# Fitting a minibinder to the strands of a DUF3237 protein

How does a small protein grip a surface where hydroxyl groups, charges and hydrocarbon side chains lie close together? This site on a DUF3237 domain-containing protein, built from strands and neighbouring loops, presents all three. A binder has to cover enough of the surface to hold on while compensating the polar groups it takes away from water.

Target sequence: MGRFTDKNGNKILAGTVLYDGDTTSDFILNDEYDNYDYIEVIYRPHPSLGQCSDKMITSKSARMHLSSAQTINGVTTIYRCQMDFEGKNVRLTGTSQAIGGASAGNEVTIYRVIGY

Starting minibinder, 79 residues: GKYLLQITALDEDNELLAIILEEFYLYDEDDEDEVVEKKLEKQLEEYKDAEQGTIKVYEFDENDNTNPPIETVLFEREN

Predicted complex (target, then binder):
């Protein structure tokens, strides 16, 4: 298992902010995503939830999967959003939530994209 | 305490294979990183096409998990 921390658990690199806002749809980055080793996205999976993050290694893909989970009264909901990167362009190409297998629409809000 | 492990497993083309959920407990003497790594290794034995992905760990507040994850880590399969 690989992790992006040093042996003491500290972050190795300071990030470069590529997007700072609150979009629910396609958006433009300040720089090309693949100029960085990996991307971190700070987002809110659903209006009723707090912010989460997800990461993607840019040498392996141009497609990022945001995913997070919530459990209330023994019922777990998974929130998912797919993001496709092309240069500075980011498209939200799929969203779902699953409550016992049921799917719903896009409610993800993107706050920051950070390159490392 | 009580925790939820989320593994978002992706293949070599970065396509979604599964989102795997496992509730687990940590006791005072447990090393969280070691427990999570062992659980990931077990899942990678089952999901042989999984090459990379994300681990998230959530801490329950009593019986519910409504807070952001306490940990988010990328993983990749060792060669």
């Amino acid at each position: 298992m690989g992790r992006f921390t040093d042996k003491n658990g500290n972050k190795i690199l300071a990030g470069t902010v590529l997007y700072d806002g609150d979009t629910t749809s396609d958006f433009i980055l300040n720089d090309e995503y693949d100029n960085y080793d990996y991307i971190e996205v700070i987002y809110r999976p659903h209006p009723s939830l707090g912010q989460c993050s997800d990461k993607m290694i840019t040498s392996k893909s141009a497609r990022m999967h945001l995913s997070s989970a919530q459990t209330i009264n023994g019922v777990t909901t998974i929130y998912r959003c797919q993001m496709d990167f092309e240069g500075k362009n980011v498209r939200l190409t799929g969203t779902s939530q699953a409550i016992g297998g049921a799917s719903a629409g896009n409610e993800v809000t993107i706050y920051r994209v950070i390159g490392y | 305490g009580k925790y939820l492990l989320q593994i978002t497993a992706l293949d070599e083309d970065n396509e979604l294979l599964a989102i795997i959920l496992e509730e687990f407990y940590l006791y005072d003497e447990d090393d969280e990183d070691e427990v999570v790594e062992k659980k990931l290794e077990k899942q990678l034995e089952e999901y042989k096409d999984a090459e990379q992905g994300t681990i998230k760990v959530y801490e329950f507040d009593e019986n519910d998990n409504t807070n952001p994850p306490i940990e988010t880590v990328l993983f990749e399969r060792e060669n």

All structures and binding outcomes here come from computation, and none has been measured. Each step makes one substitution in the current lead, the best design so far, beginning with the starting sequence.

## Step 1: V35A

Binder Val35, in the first helix, has no lasting contact with the target. Does the V35A variant bind more tightly or more loosely than the current lead?

Prediction: Neither; it is expected to bind about as well. Alanine makes no lasting contact either, which probably explains the indifference. Valine stays.

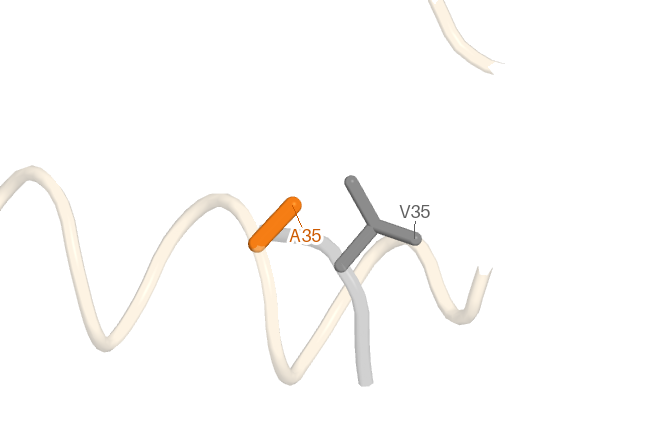
V35A, with the old side chain gray and the new one orange; target residues, blue in close-ups, are too distant to appear here. Only one of the repeated predictions is pictured each time, with dashes for its possible hydrogen bonds; a bond that most other predictions lack is treated as absent in the text.

## Step 2: E15D

Glu15, in a binder loop, forms a salt bridge with target Arg63. Would you expect E15D to help the binder engage the target?

Prediction: No, modelled engagement seems unaffected. The shorter aspartate loses the bridge, suggesting that this charge pair contributes little. The lead keeps glutamate.

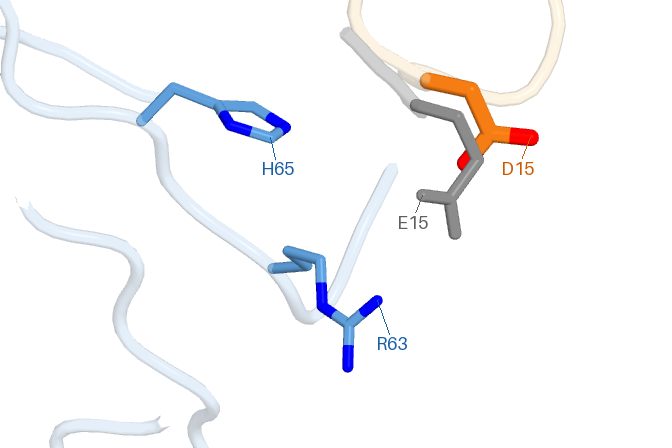
E15D beside target Arg63 and His65.

## Step 3: L4E

Leu4, on the binder's first strand, only grazes target Ala69 and Thr71. What is the likely effect of L4E?

Prediction: Likely a loss in computed binding, so leucine stays. Glutamate gains a hydrogen bond to target Thr71, while binder Asn65 loses its bond to the backbone of target Ala69. The new bond may not repay the cost of partly burying a charge.

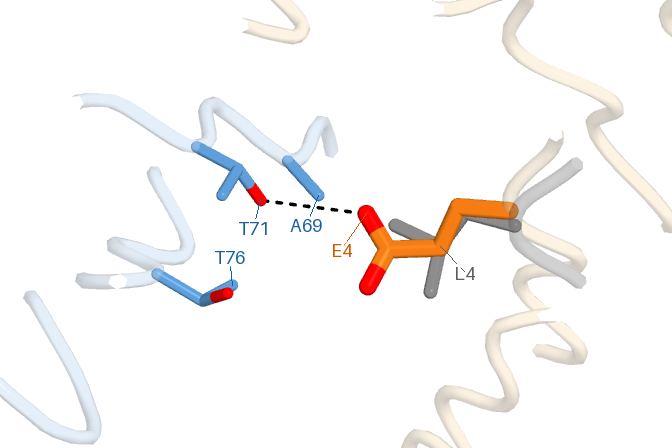
L4E with target Ala69, Thr71 and Thr76.

## Step 4: D64G

Binder loop residue Asp64 hydrogen-bonds to the backbone of target Asn73. Is it true, as a colleague might think, that D64G binds more poorly than the current lead?

Prediction: No, it is predicted to bind more strongly, and D64G is carried forward. Glycine itself only brushes target Thr71, but its neighbours change partners. Binder Asn65 takes over the bond to target Asn73, and binder Thr66 replaces it in backbone-to-backbone pairing with target Thr71. Glycine's conformational freedom plausibly lets the loop settle better against the target strand.

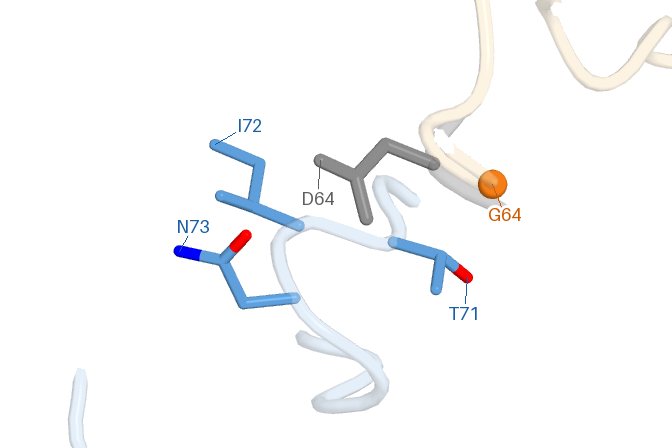
D64G near target Thr71, Ile72 and Asn73.

## Step 5: P68L

Pro68, in a binder loop, makes glancing contact with target Gly50 and Gln51. Can P68L be regarded as beneficial for engagement?

Prediction: Yes, it is beneficial in the model, and P68L joins the lead. Leucine lies against target Leu49, Gly50, Gln51 and Cys52. Its longer nonpolar side chain probably covers surface that proline can hardly reach.

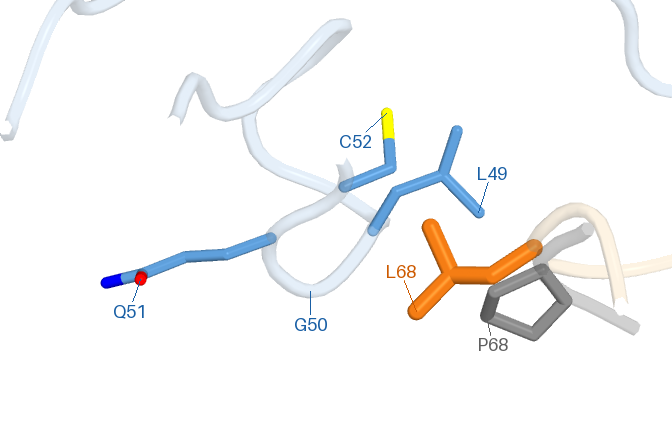
P68L with target Leu49, Gly50, Gln51 and Cys52.

## Step 6: Y58F

Tyr58, on the binder's third strand, rests on target Ser68 and Ala69 and hydrogen-bonds to the latter's backbone. Would ordering Y58F give you a better binder?

Prediction: No, an equivalent binder is expected. Phenylalanine keeps both packing contacts without the hydrogen bond, so the hydroxyl appears dispensable. Tyrosine is retained.

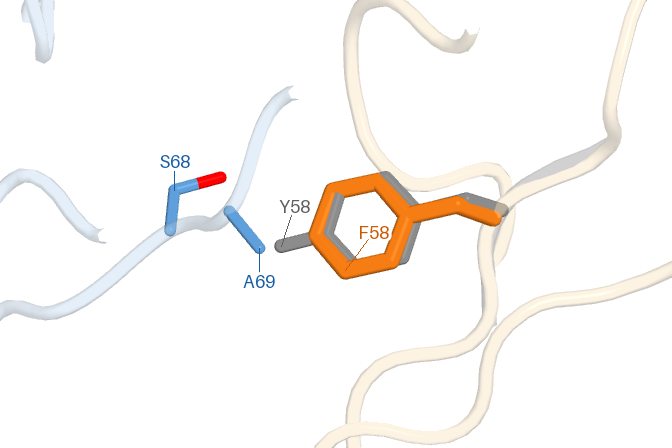
Y58F beside target Ser68 and Ala69.

## Step 7: N14Y

Binder loop residue Asn14 hydrogen-bonds to target Ser61 and the backbone of target Arg63, while its own backbone bonds to target His65. Does N14Y tighten or loosen binding?

Prediction: Neither; computed binding is about the same, and asparagine stays. Tyrosine lies against target Lys60 and Ser61, bonds to the Lys60 backbone and preserves the His65 bond. One set of side-chain contacts seems to stand in for another.

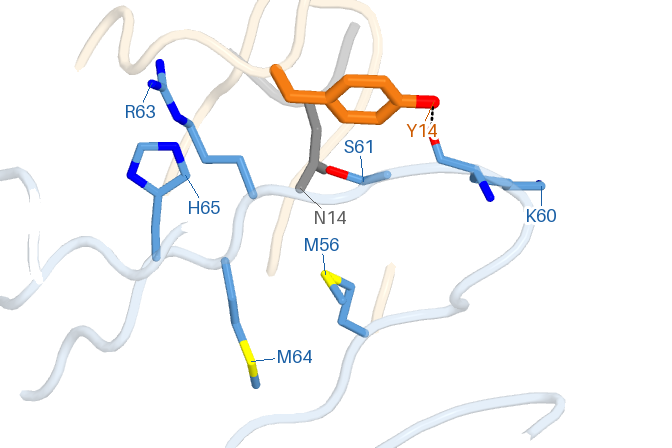
N14Y among target residues including Lys60, Ser61, Arg63 and His65.

## Step 8: Q52F

Gln52, on the binder's third strand, leans against target Lys60. Should Q52F help engagement?

Prediction: No, predicted engagement is essentially unchanged. Phenylalanine meets the same lysine and finds no further partner, so the ring apparently adds little. The lead keeps glutamine.

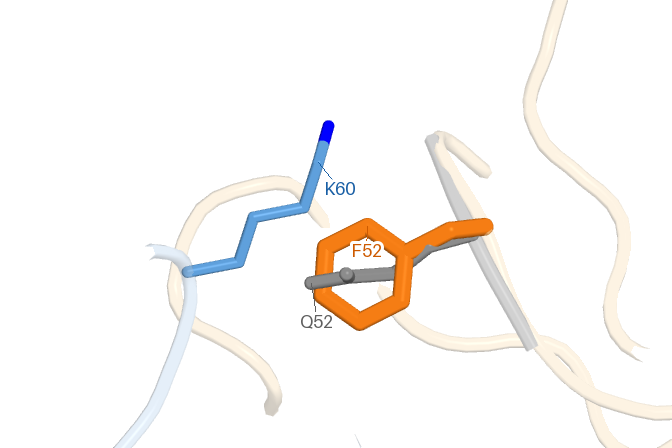
Q52F next to target Lys60.

## Step 9: I19N

Ile19, on the binder's second strand, sits against target Ile78 and Arg80. What is I19N likely to do?

Prediction: A loss in binding is expected, and isoleucine stays. Asparagine keeps both neighbours and hydrogen-bonds to target Ser67. However, binder Thr8 loses its bond to that serine, and binder Gln6 loses its bonds to the target backbone at Ser67 and Ala69. An amide probably suits target Ile78 poorly and may disturb the adjacent polar network.

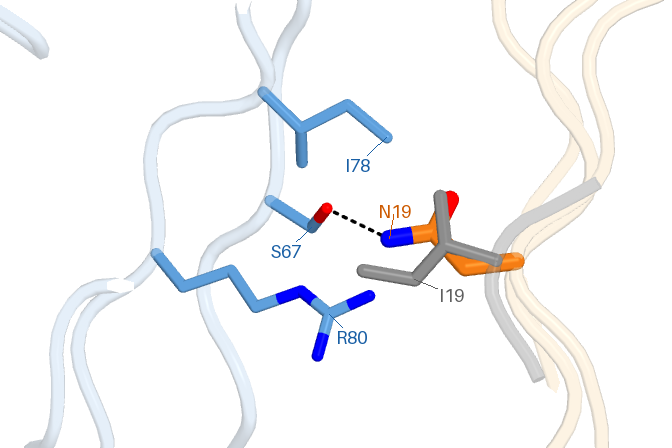
I19N with target Ser67, Ile78 and Arg80.

## Step 10: I19F

Binder Ile19, the neighbour of target Ile78 and Arg80, now becomes aromatic. Is a colleague justified in suspecting that I19F binds more poorly than the current lead?

Prediction: No, modelled binding is comparable, and the lead is unchanged. Phenylalanine contacts target Ser67, Ile78 and Arg80. Binder Gln6 and Thr8 lose their bonds to the serine's side chain, but Gln6 still holds the target backbone. The comparison with asparagine suggests that nonpolar packing, those backbone bonds or both matter more than the bonds to the hydroxyl.

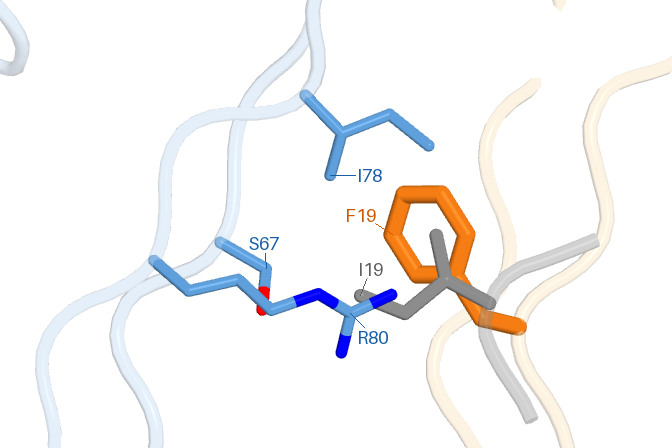
I19F with target Ser67, Ile78 and Arg80.

## Step 11: L74Y

Leu74, on the binder's fourth strand, lies against target Lys55 and Ile57. Does L74Y count as beneficial?

Prediction: No, it is computed to be inconsequential. Tyrosine holds no persistent contact with the target, which suggests that leucine's packing here is worth little. Leucine remains.

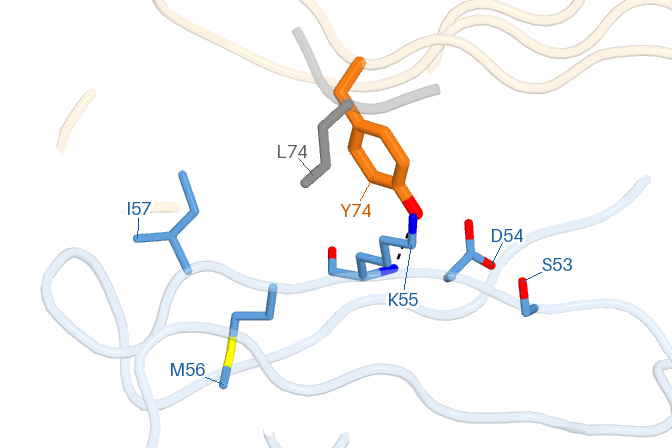
L74Y alongside the target stretch from Ser53 to Ile57.

## Step 12: P69E

Binder loop residue Pro69 rests on target Cys52. Would P69E give you a better binder than you have now?

Prediction: No, a worse binder is predicted, so proline stays. Glutamate keeps the cysteine contact and adds hydrogen bonds to target Ser53, but binder Leu68 comes away from target Gln51 and Cys52. Proline's rigidity may be what holds that leucine in place.

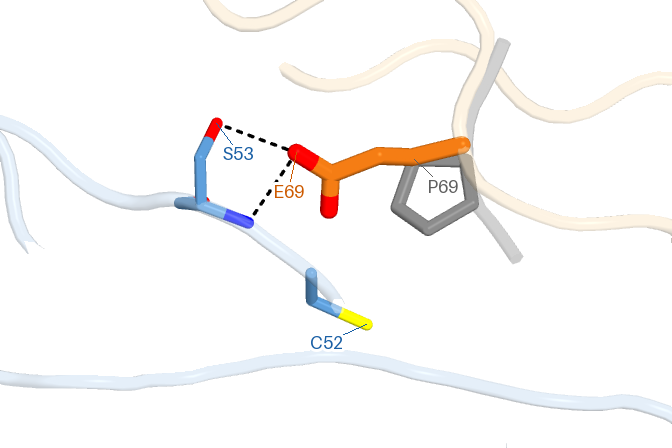
P69E beside target Cys52 and Ser53.

## Step 13: E76K

Glu76, on the binder's fourth strand, touches target Ile57 and forms a salt bridge with target Lys60. Does the charge reversal E76K make binding tighter or looser?

Prediction: Neither; the variant is modelled to bind about as well. Lysine keeps the Ile57 contact and loses the bridge. Water may screen these charges enough to make their pairing unimportant. Glutamate is kept.

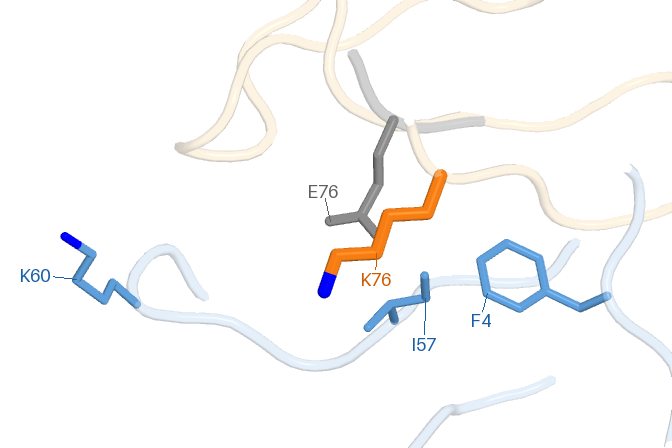
E76K with target Phe4, Ile57 and Lys60.

## Step 14: N14S

Binder Asn14, with its hydrogen bonds to target Ser61, Arg63 and His65, now shrinks to serine. Would you expect N14S to help?

Prediction: No, computed engagement seems unaffected, and asparagine remains. Serine keeps the bonds to Ser61 and His65 and simply touches Arg63. All three residues tried here bond to His65 through their backbone, which may explain the tolerance.

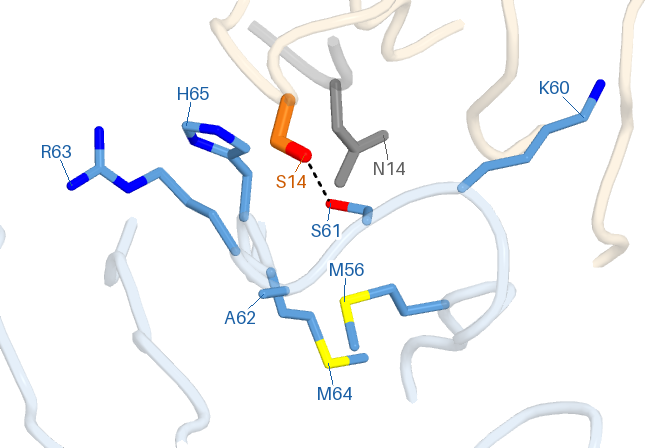
N14S among target residues including Ser61, Arg63 and His65.

## Step 15: D13E

Asp13, in a binder loop, only skims target Ser61. What effect is D13E likely to have?

Prediction: Likely no real change in predicted binding. Glutamate's contact is just as marginal, so the extra length seems to reach nothing useful. Aspartate stays.

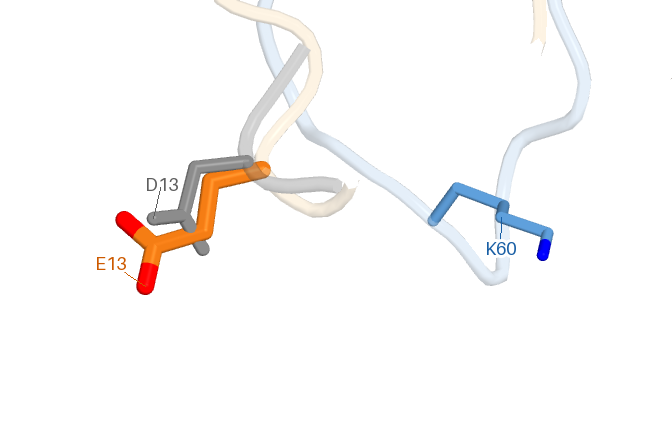
D13E near target Lys60.

## Step 16: L74I

Binder Leu74, against target Lys55 and Ile57, is exchanged for its isomer. Is it true that L74I binds more poorly than the current lead?

Prediction: No, binding is expected to be comparable. Isoleucine keeps only the Lys55 contact. As with tyrosine, the position appears to carry little load, and leucine is retained.

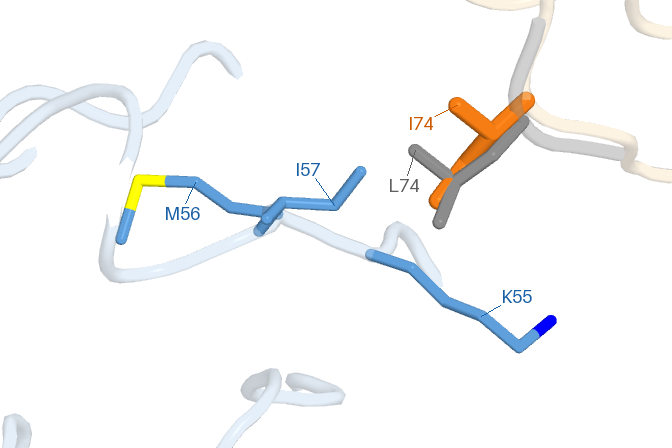
L74I with target Lys55, Met56 and Ile57.

## Step 17: T54M

Thr54, on the binder's third strand, scarcely reaches target Asp54 and Lys55. Can T54M be considered beneficial?

Prediction: Yes, a benefit is predicted, and T54M enters the lead. Methionine settles against target Asp54. Among other shifts, binder Leu21 reaches target Ile99, and binder Lys56 trades a hydrogen bond to the backbone of target Ser53 for one to target Ser68. The long, flexible side chain may fill a gap, though the surrounding adjustments could also contribute.

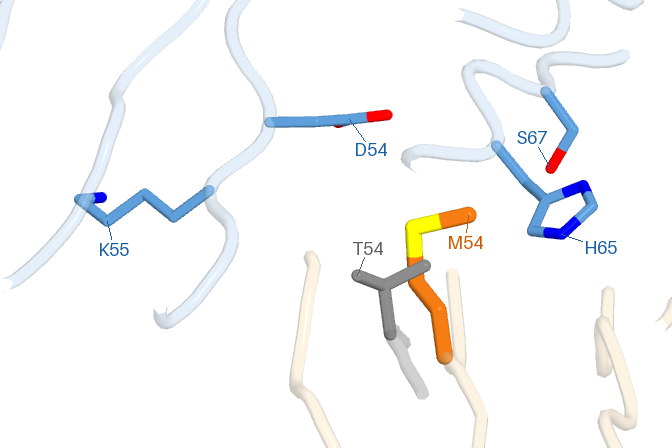
T54M with target Asp54, Lys55, His65 and Ser67.

## Step 18: L16S

Binder loop residue Leu16 lies against target Arg80. Would choosing L16S give you a better binder?

Prediction: No, the modelled binder is worse, and leucine stays. Serine gives up the arginine contact and merely brushes target His65, while binder Leu10 loses its packing against that histidine. Leu16 probably covers the hydrocarbon part of the arginine and supports the packing nearby.

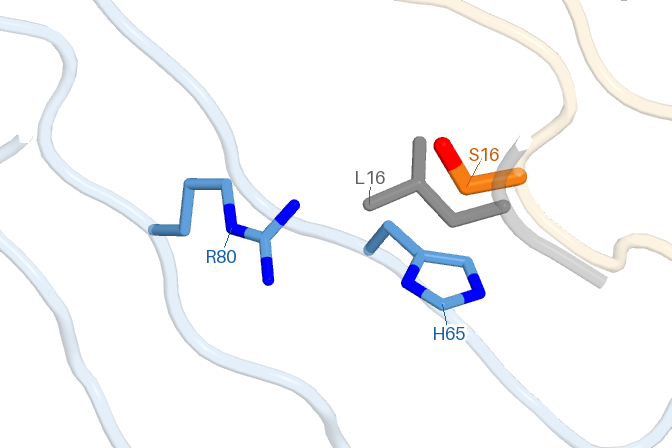
L16S near target His65 and Arg80.

## The final design: T54M/D64G/P68L

The best design overall carries these three substitutions: GKYLLQITALDEDNELLAIILEEFYLYDEDDEDEVVEKKLEKQLEEYKDAEQGMIKVYEFDENGNTNLPIETVLFEREN

It is predicted to bind far better than the starting design, and its interface is modelled with confidence.

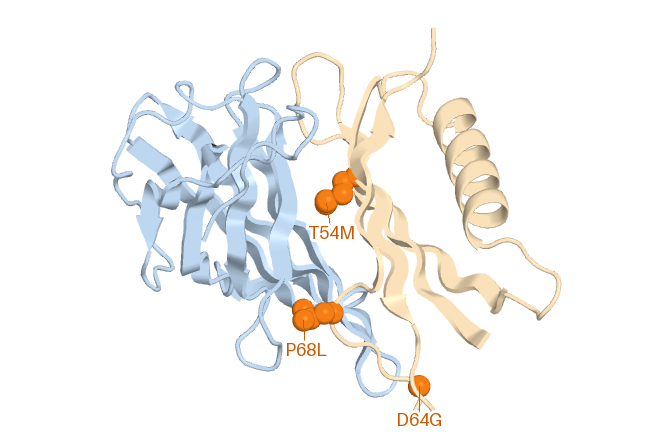
The whole final complex, with the target pale blue, the binder pale orange and the side chains changed by T54M/D64G/P68L as orange spheres.

## What this target wants from a binder

The predictions favor nonpolar side chains at binder positions 16 and 19: leucine against target Arg80, and isoleucine or phenylalanine against target Ile78 and Arg80. They also favor the reach of binder Met54 toward target Asp54 and of binder Leu68 toward target Gly50 to Cys52. In the binder loop, Gly64 and Pro69 are preferred, apparently to allow backbone pairing with target Thr71 and to position Leu68.

Binder Gln6 and Lys56 supply polar contacts around target Ser67, although neither is substituted, so their importance is inferred. Either tyrosine or phenylalanine serves at binder position 58. Binder positions 13, 14, 35, 52 and 74 tolerate the substitutions tried, and the salt bridges from binder Glu15 and Glu76 each appear dispensable.

The predictions disfavor glutamate at binder positions 4 and 69, serine at 16 and asparagine at 19. Three of these make new hydrogen bonds to the target and still weaken computed binding, so a new polar contact should be weighed against the packing and bonds it displaces.